The target is a DUF2218 domain-containing protein from Gammaproteobacteria.

Target sequence: MIATTTVKTATPSKYINRLCKHFAHKVTVQYDDNQGEVIFNVGKGLIAKMADGLIMTAEADTQENLATVIEIMDRHFVRVAWQEELTLSWTKPSV

Starting minibinder: MNPNGEETEEERRIKDEFYQAYADSDFREARRLASKLPNSAAFRKMASEAEEKDEAEKKFFQQ

The predicted pose of the binder on its target:
């Protein structure tokens, strides 16, 4: 099960690095300037560059775990990108 | 506040330090810096709410 959100930003690598460095103090993270992967016990979060900014992906095996990964990724991203004053909209792909 | 958004240089520096501590999850330091800002109660609440959420999430970081 997955959900995604996109963020328009001129500085995607800045936020990828901020978010992943932030998580690296707490949990297993692999990242570079273009993408990052954060592993939770209930699922995983991904962040990657795209054409007009970045995309974040939440992955989990249940709806409850997916909602947890979404909440964690959302809260921490908005925190590290505080200058953007964001409200994120997460979308599940259609079956 | 001001039409040009004017802050003192000291206030801007402290606010930047607050947000850096906040982003680093150093909530004790964030609250200490918040007490030096106008509207200090709002900044302290922001840091305390984030700390509560981070505490509640720790169970998801374990194996």
């Amino acid at each position: 099960m997955i959900a995604t959100t996109t963020v328009k930003t001129a500085t995607p690598s800045k936020y990828i690095n901020r978010l992943c460095k932030h998580f690296a103090h707490k949990v297993t993270v692999q990242y570079d300037d273009n993408q990052g992967e954060v592993i939770f016990n209930v699922g995983k979060g991904l962040i990657a560059k795209m054409a007009d900014g970045l995309i974040m992906t939440a992955e989990a095996d249940t709806q409850e775990n997916l909602a947890t990964v979404i909440e964690i990724m959302d809260r921490h991203f908005v925190r590290v990108a505080w200058q953007e004053e964001l409200t994120l909209s997460w979308t599940k792909p259609s079956v | 506040m001001n039409p040009n958004g004017e802050e003192t240089e000291e206030e801007r520096r402290i606010k930047d330090e607050f947000y850096q501590a906040y982003a680093d999850s150093d909530f004790r330091e964030a609250r200490r810096l918040a007490s030096k800002l106008p509207n200090s109660a709002a900044f302290r609440k922001m840091a305390s709410e984030a700390e509560e959420k981070d505490e509640a999430e720790k169970k998801f970081f374990q194996q």

All structures and outcomes here are computed predictions, not laboratory measurements.

The predicted outcome of the first trial, A23L+S25D+K53Y+E57R, is a large loss of binding. Originally, binder Ala23 touches target His22 and Val80, while binder Ser25 hydrogen-bonds to target Arg79. Binder Lys53 rests against target Arg75, which forms a salt bridge with binder Glu57. Reversing that glutamate's charge could cause repulsion, but the variant cannot be placed reliably enough to tell. The start remains the working design.

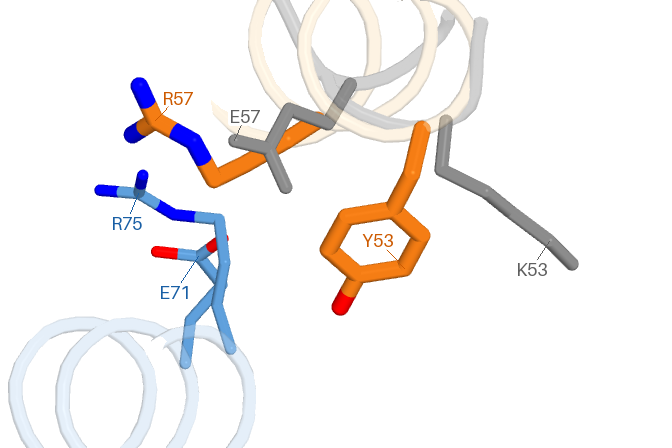
E57R and K53Y near target Glu71 and Arg75, with the old binder overlaid on the new pose (old side chains gray, new orange, target blue). Each close-up shows one of several predicted models, with close polar atoms joined by dashes; the text counts only contacts that most of the models share.

With D16F+F61L, the binder is a stronger predicted hit. Binder Asp16 only grazes target Trp82, whereas phenylalanine packs against it, plausibly a better partner for an aromatic ring. Binder Leu61 keeps its predecessor's packing on target Val27 and Phe40, though not Lys26. Some backbone hydrogen bonds to target His22 and Asn41 disappear, while binder Glu57 gains a salt bridge to target Lys26. Both mutations enter the working design.

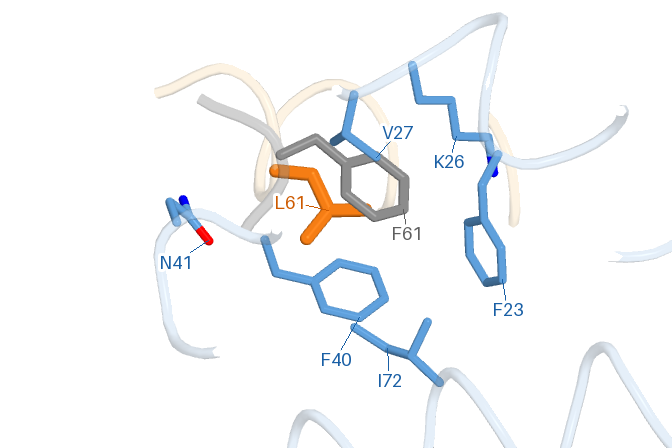
F61L among target Phe23, Lys26, Val27, Phe40, Asn41 and Ile72.

The E57N+L61S variant looks like a far worse binder in the prediction, and is dropped. Its pose is uncertain, but asparagine cannot reproduce binder Glu57's salt bridges to target Lys26 and Arg75. Small, polar serine also seems a poor replacement for leucine against target Val27 and Phe40.

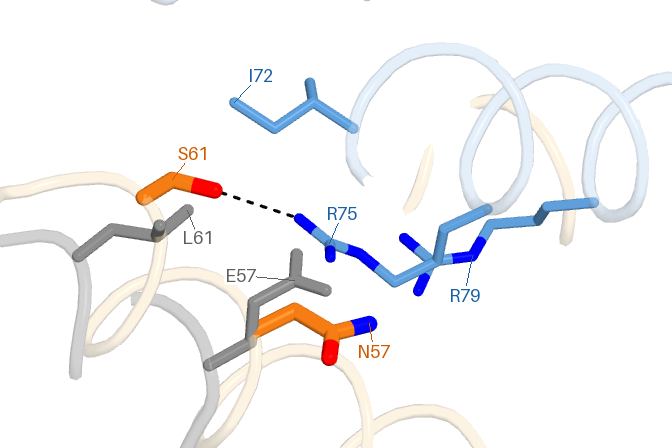
E57N and L61S with target Ile72, Arg75 and Arg79, the old binder overlaid on the new pose.

The computed outcome of E57F+L61F is a large loss of binding, and no dependable pose emerges. The starting binder accommodated Phe61, so suspicion falls on position 57, where an uncharged ring replaces an acid held between positive target side chains.

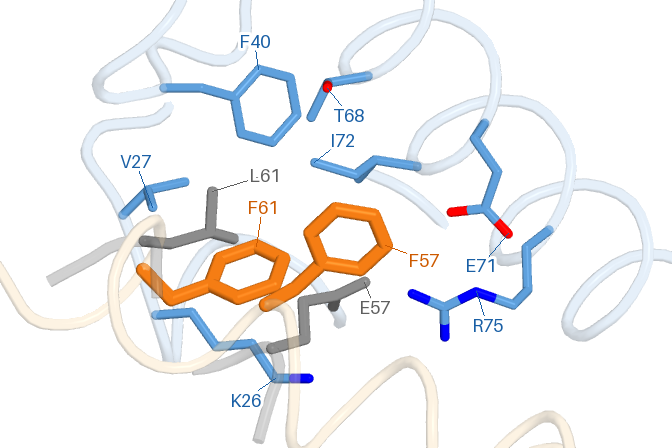
L61F and E57F with target Lys26, Val27, Phe40, Ile72 and Arg75.

With A23D+D54E, the binder is predicted to be a much weaker hit. Binder Ala23 lightly touches target Arg79, Val80 and Trp82, a partly greasy spot that may disfavor aspartate. Binder Asp54 pairs with target Arg75 and Arg79, and glutamate keeps the charge but changes the reach. Without a trustworthy pose, either explanation is conjecture.

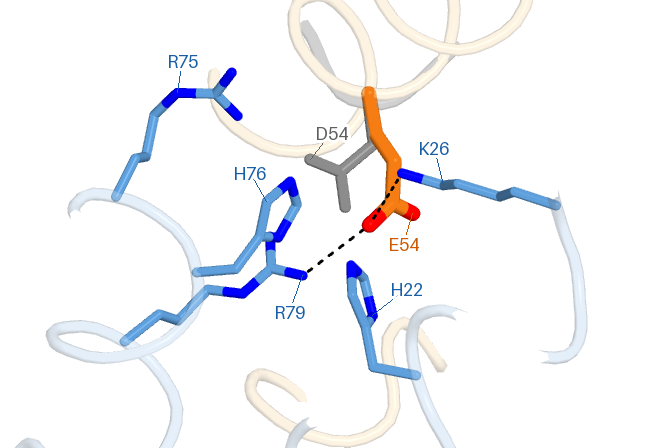
D54E with target His22, Lys26, Arg75, His76 and Arg79.

The Y22F+E57Q variant looks far worse than the working design when modelled. Binder Tyr22, which lies against target Arg79, loses its hydroxyl, and binder Glu57 loses its charge. The pose is unresolved, but giving up the salt bridges seems the likelier cost.

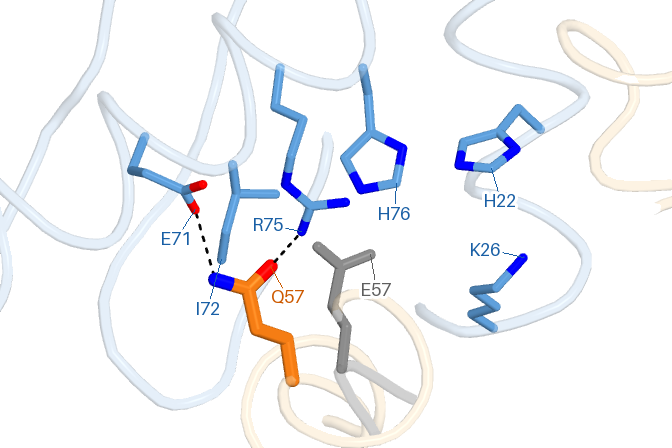
E57Q with target His22, Lys26, Glu71, Ile72, Arg75 and His76.

For Q20W+E57Q, the expected outcome is a steep fall in binding, again without a reliable pose. Binder Gln20 only brushes target Arg18 and Trp82. Whatever surface tryptophan adds there, it does not rescue a binder with a neutral position 57.

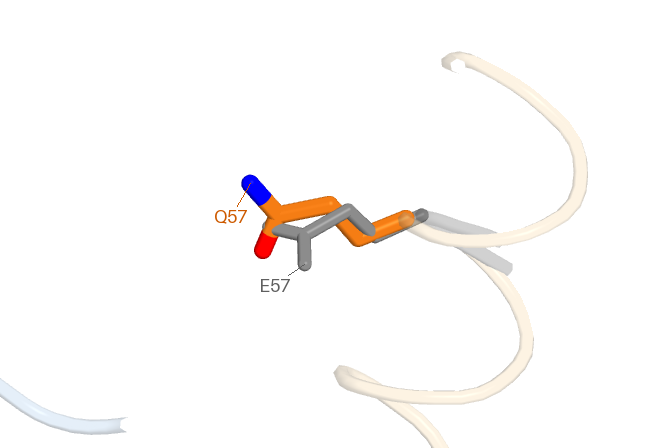
E57Q, with the old binder overlaid on the new pose and no target residue close enough to draw.

The binder with D54H+K58H comes out as a much weaker predicted hit. Binder Lys58 has no lasting contact, while Asp54 pairs with target Arg75 and Arg79. A mostly neutral histidine would presumably forfeit that attraction, though the new arrangement is uncertain.

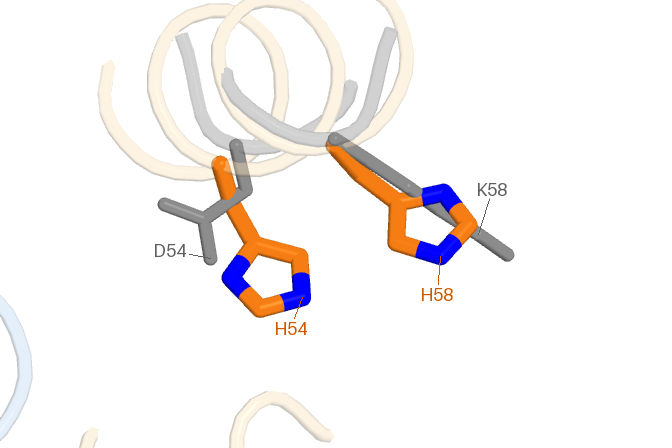
D54H and K58H, with the old binder overlaid on the new pose and no target residue within drawing range.

The F16Q+E57D variant looks like a worse binder in the prediction. Binder Gln16 barely reaches target Trp82, where phenylalanine packed. Binder Asp57 retains the salt bridge to target Arg75 and the hydrogen bond to His76, but loses the bridge to Lys26, suggesting that length matters alongside charge.

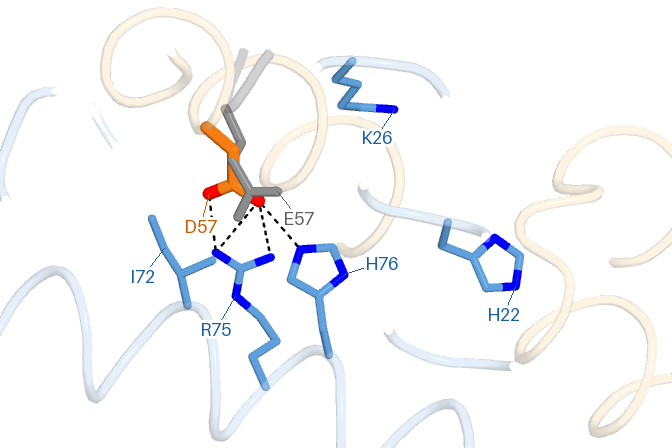
E57D with target His22, Lys26, Ile72, Arg75 and His76.

The modelled outcome of A23N+D54E is a loss of binding. Binder Asn23 packs more closely than alanine on target Arg79 and Trp82, but binder Tyr22 loses its packing on that arginine, perhaps through crowding. Binder Glu54 still pairs with target Arg79, while trading Arg75 for Lys26. The working design still carries only D16F+F61L.

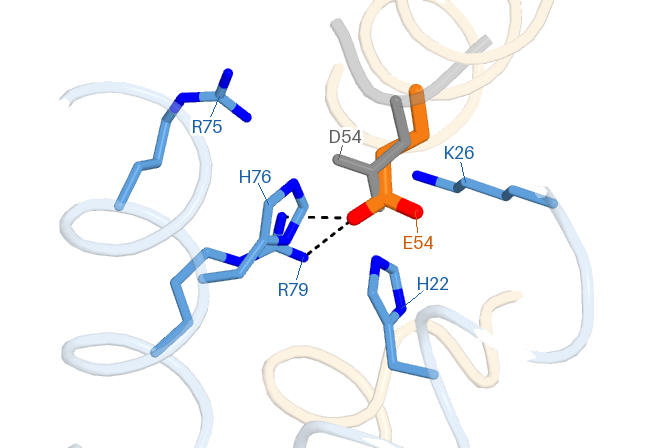
D54E among target His22, Lys26, Arg75, His76 and Arg79.

With E9K+Y22W+S48N+K53E, the binder is a stronger predicted hit and becomes the working design. Binder positions 9 and 48 make no steady contact before or after, while Trp22 takes over the packing on target Arg79 with a broader ring. K53E sacrifices a salt bridge to target Glu71 but removes a positive charge beside target Arg75, which the new glutamate only skims. Better packing or less repulsion could explain the gain, though neither is isolated, and binder Asp54 loses its bridge to Arg75.

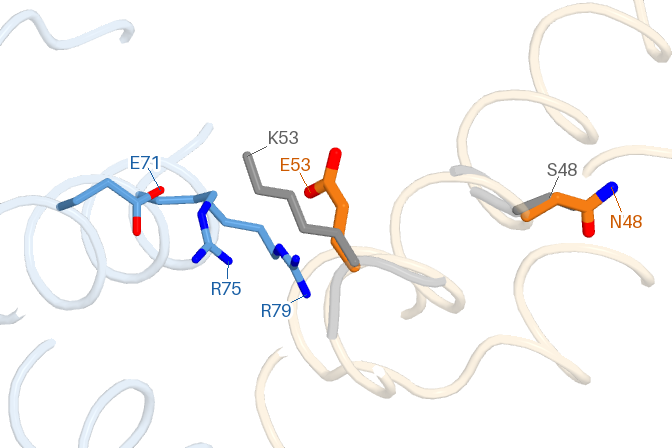
K53E and S48N with target Glu71, Arg75 and Arg79.

The M1Q+R44L+E53A+E57D variant is predicted to bind far worse and is set aside. Binder positions 1 and 44 have no steady contacts in either form. Binder Ala53 packs on target Arg75 but offers no charge, and Asp57 again misses the bridge to target Lys26. Weaker attraction to this positive patch is a plausible cause.

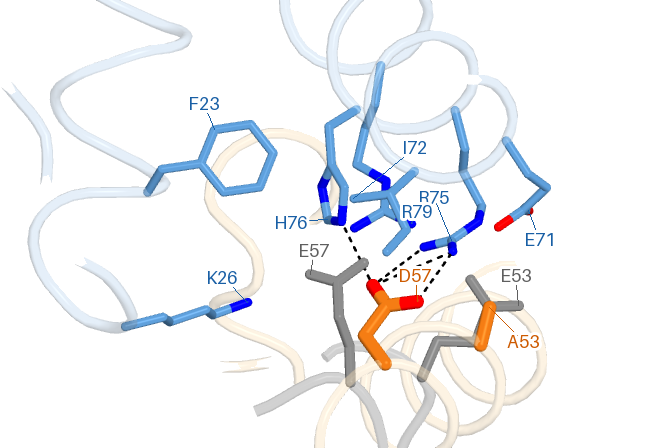
E57D and E53A with target Lys26, Glu71, Ile72, Arg75, His76 and Arg79.

The predicted outcome of E17Q+K59P is a gain in binding, and both mutations are kept. Binder position 17 stays out of steady contact. Unlike the lysine it replaces, binder Pro59 makes a backbone hydrogen bond to target Asn41, perhaps because its ring restrains the chain. Elsewhere, binder Asp54 gains salt bridges to target Lys26 and Arg75, and binder Ala50's backbone bonds to target Arg79, although binder Gln20 and Ser25 lose hydrogen bonds.

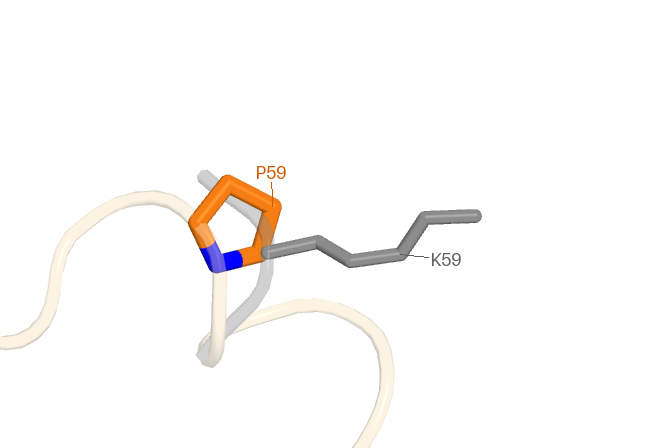
K59P, with the old binder overlaid on the new pose and no target residue near enough to show.

With Q20D+E53A+E57T+Q62L, the binder is a far weaker hit in the prediction. Binder Asp20 trades packing on target Trp82 for a salt bridge to Arg18. Binder Ala53 loses the bridge to target Arg79, and Thr57 those to target Lys26 and Arg75. Binder Leu62 exchanges contacts with target Val27, Thr28 and Phe40 for a backbone hydrogen bond to Asn41. The new contacts apparently cannot repay these losses.

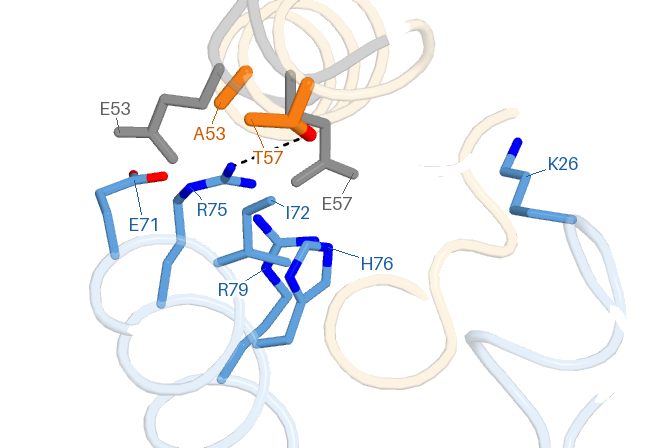
E57T and E53A with target Lys26, Glu71, Ile72, Arg75, His76 and Arg79.

The F16V+Q62Y variant looks like a worse binder when modelled. Binder Val16 still packs on target Trp82, with less surface to offer, and binder Gln20 no longer does. Binder Tyr62 meets target Lys26 and Asn41, abandoning glutamine's packing on Val27 and Phe40 and its hydrogen bond to Thr28. Either mutation could be responsible.

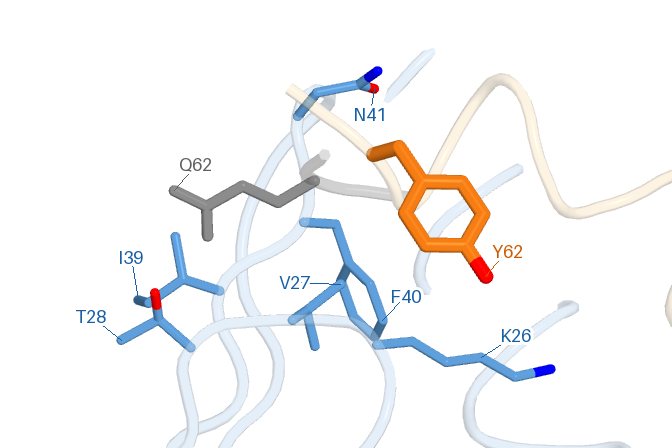
Q62Y with target Lys26, Val27, Thr28, Ile39, Phe40 and Asn41.

The computed outcome of F16S+A23L+D24N+Q62R is a large loss of binding, so the working design stands. Binder Ser16, Leu23 and the unchanged Gln20 all give up packing on target Trp82, which may account for much of the damage. Binder Asn24 loses a faint contact with target His22, and binder Arg62 swaps glutamine's contacts for a backbone hydrogen bond to target Asn41.

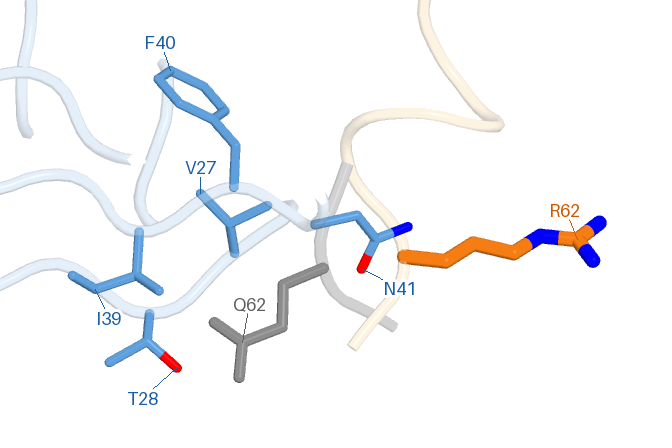
Q62R with target Val27, Thr28, Ile39, Phe40 and Asn41.

The best design overall carries E9K+D16F+E17Q+Y22W+S48N+K53E+K59P+F61L. It is predicted to bind far better than the start, with a confidently modelled interface.

Final sequence: MNPNGEETKEERRIKFQFYQAWADSDFREARRLASKLPNSAAFRKMANEAEEEDEAEKPFLQQ

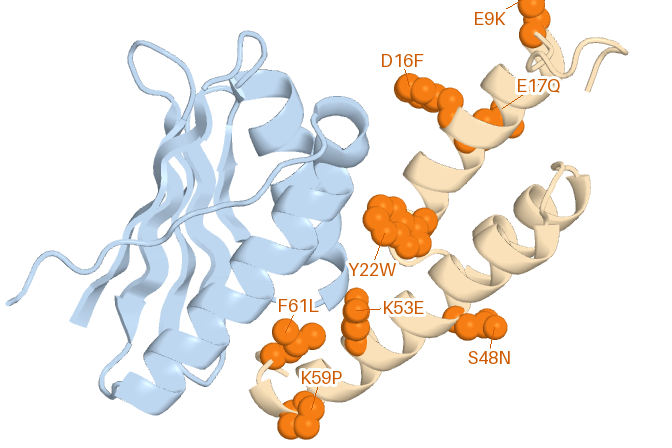
The final complex, with the target pale blue, the binder pale orange and side chains that differ from the start as orange spheres.

The predictions favor acids facing target Lys26, Arg75 and Arg79, supplied by binder Glu53, Asp54 and Glu57. They also favor aromatic packing, with binder Phe16 and Tyr19 on target Trp82, binder Trp22 on target Arg79, and a small Ala23 touching both target residues. Near the binder's end, Pro59, Phe60 and Leu61 offer backbone hydrogen bonds to target Asn41. Hydrophobic Phe60 and Leu61 also cover target Val42, Val27 and Phe40, while binder Gln62 provides a polar partner for target Thr28.

Since no mutation was tested alone, the cautions are inferences. The most consistent is to keep binder Glu57, as every variant replacing it, even with aspartate, is predicted to bind worse. The predictions also discourage replacing binder Asp54 or Gln62, enlarging Ala23, or putting smaller or polar side chains in place of Phe16.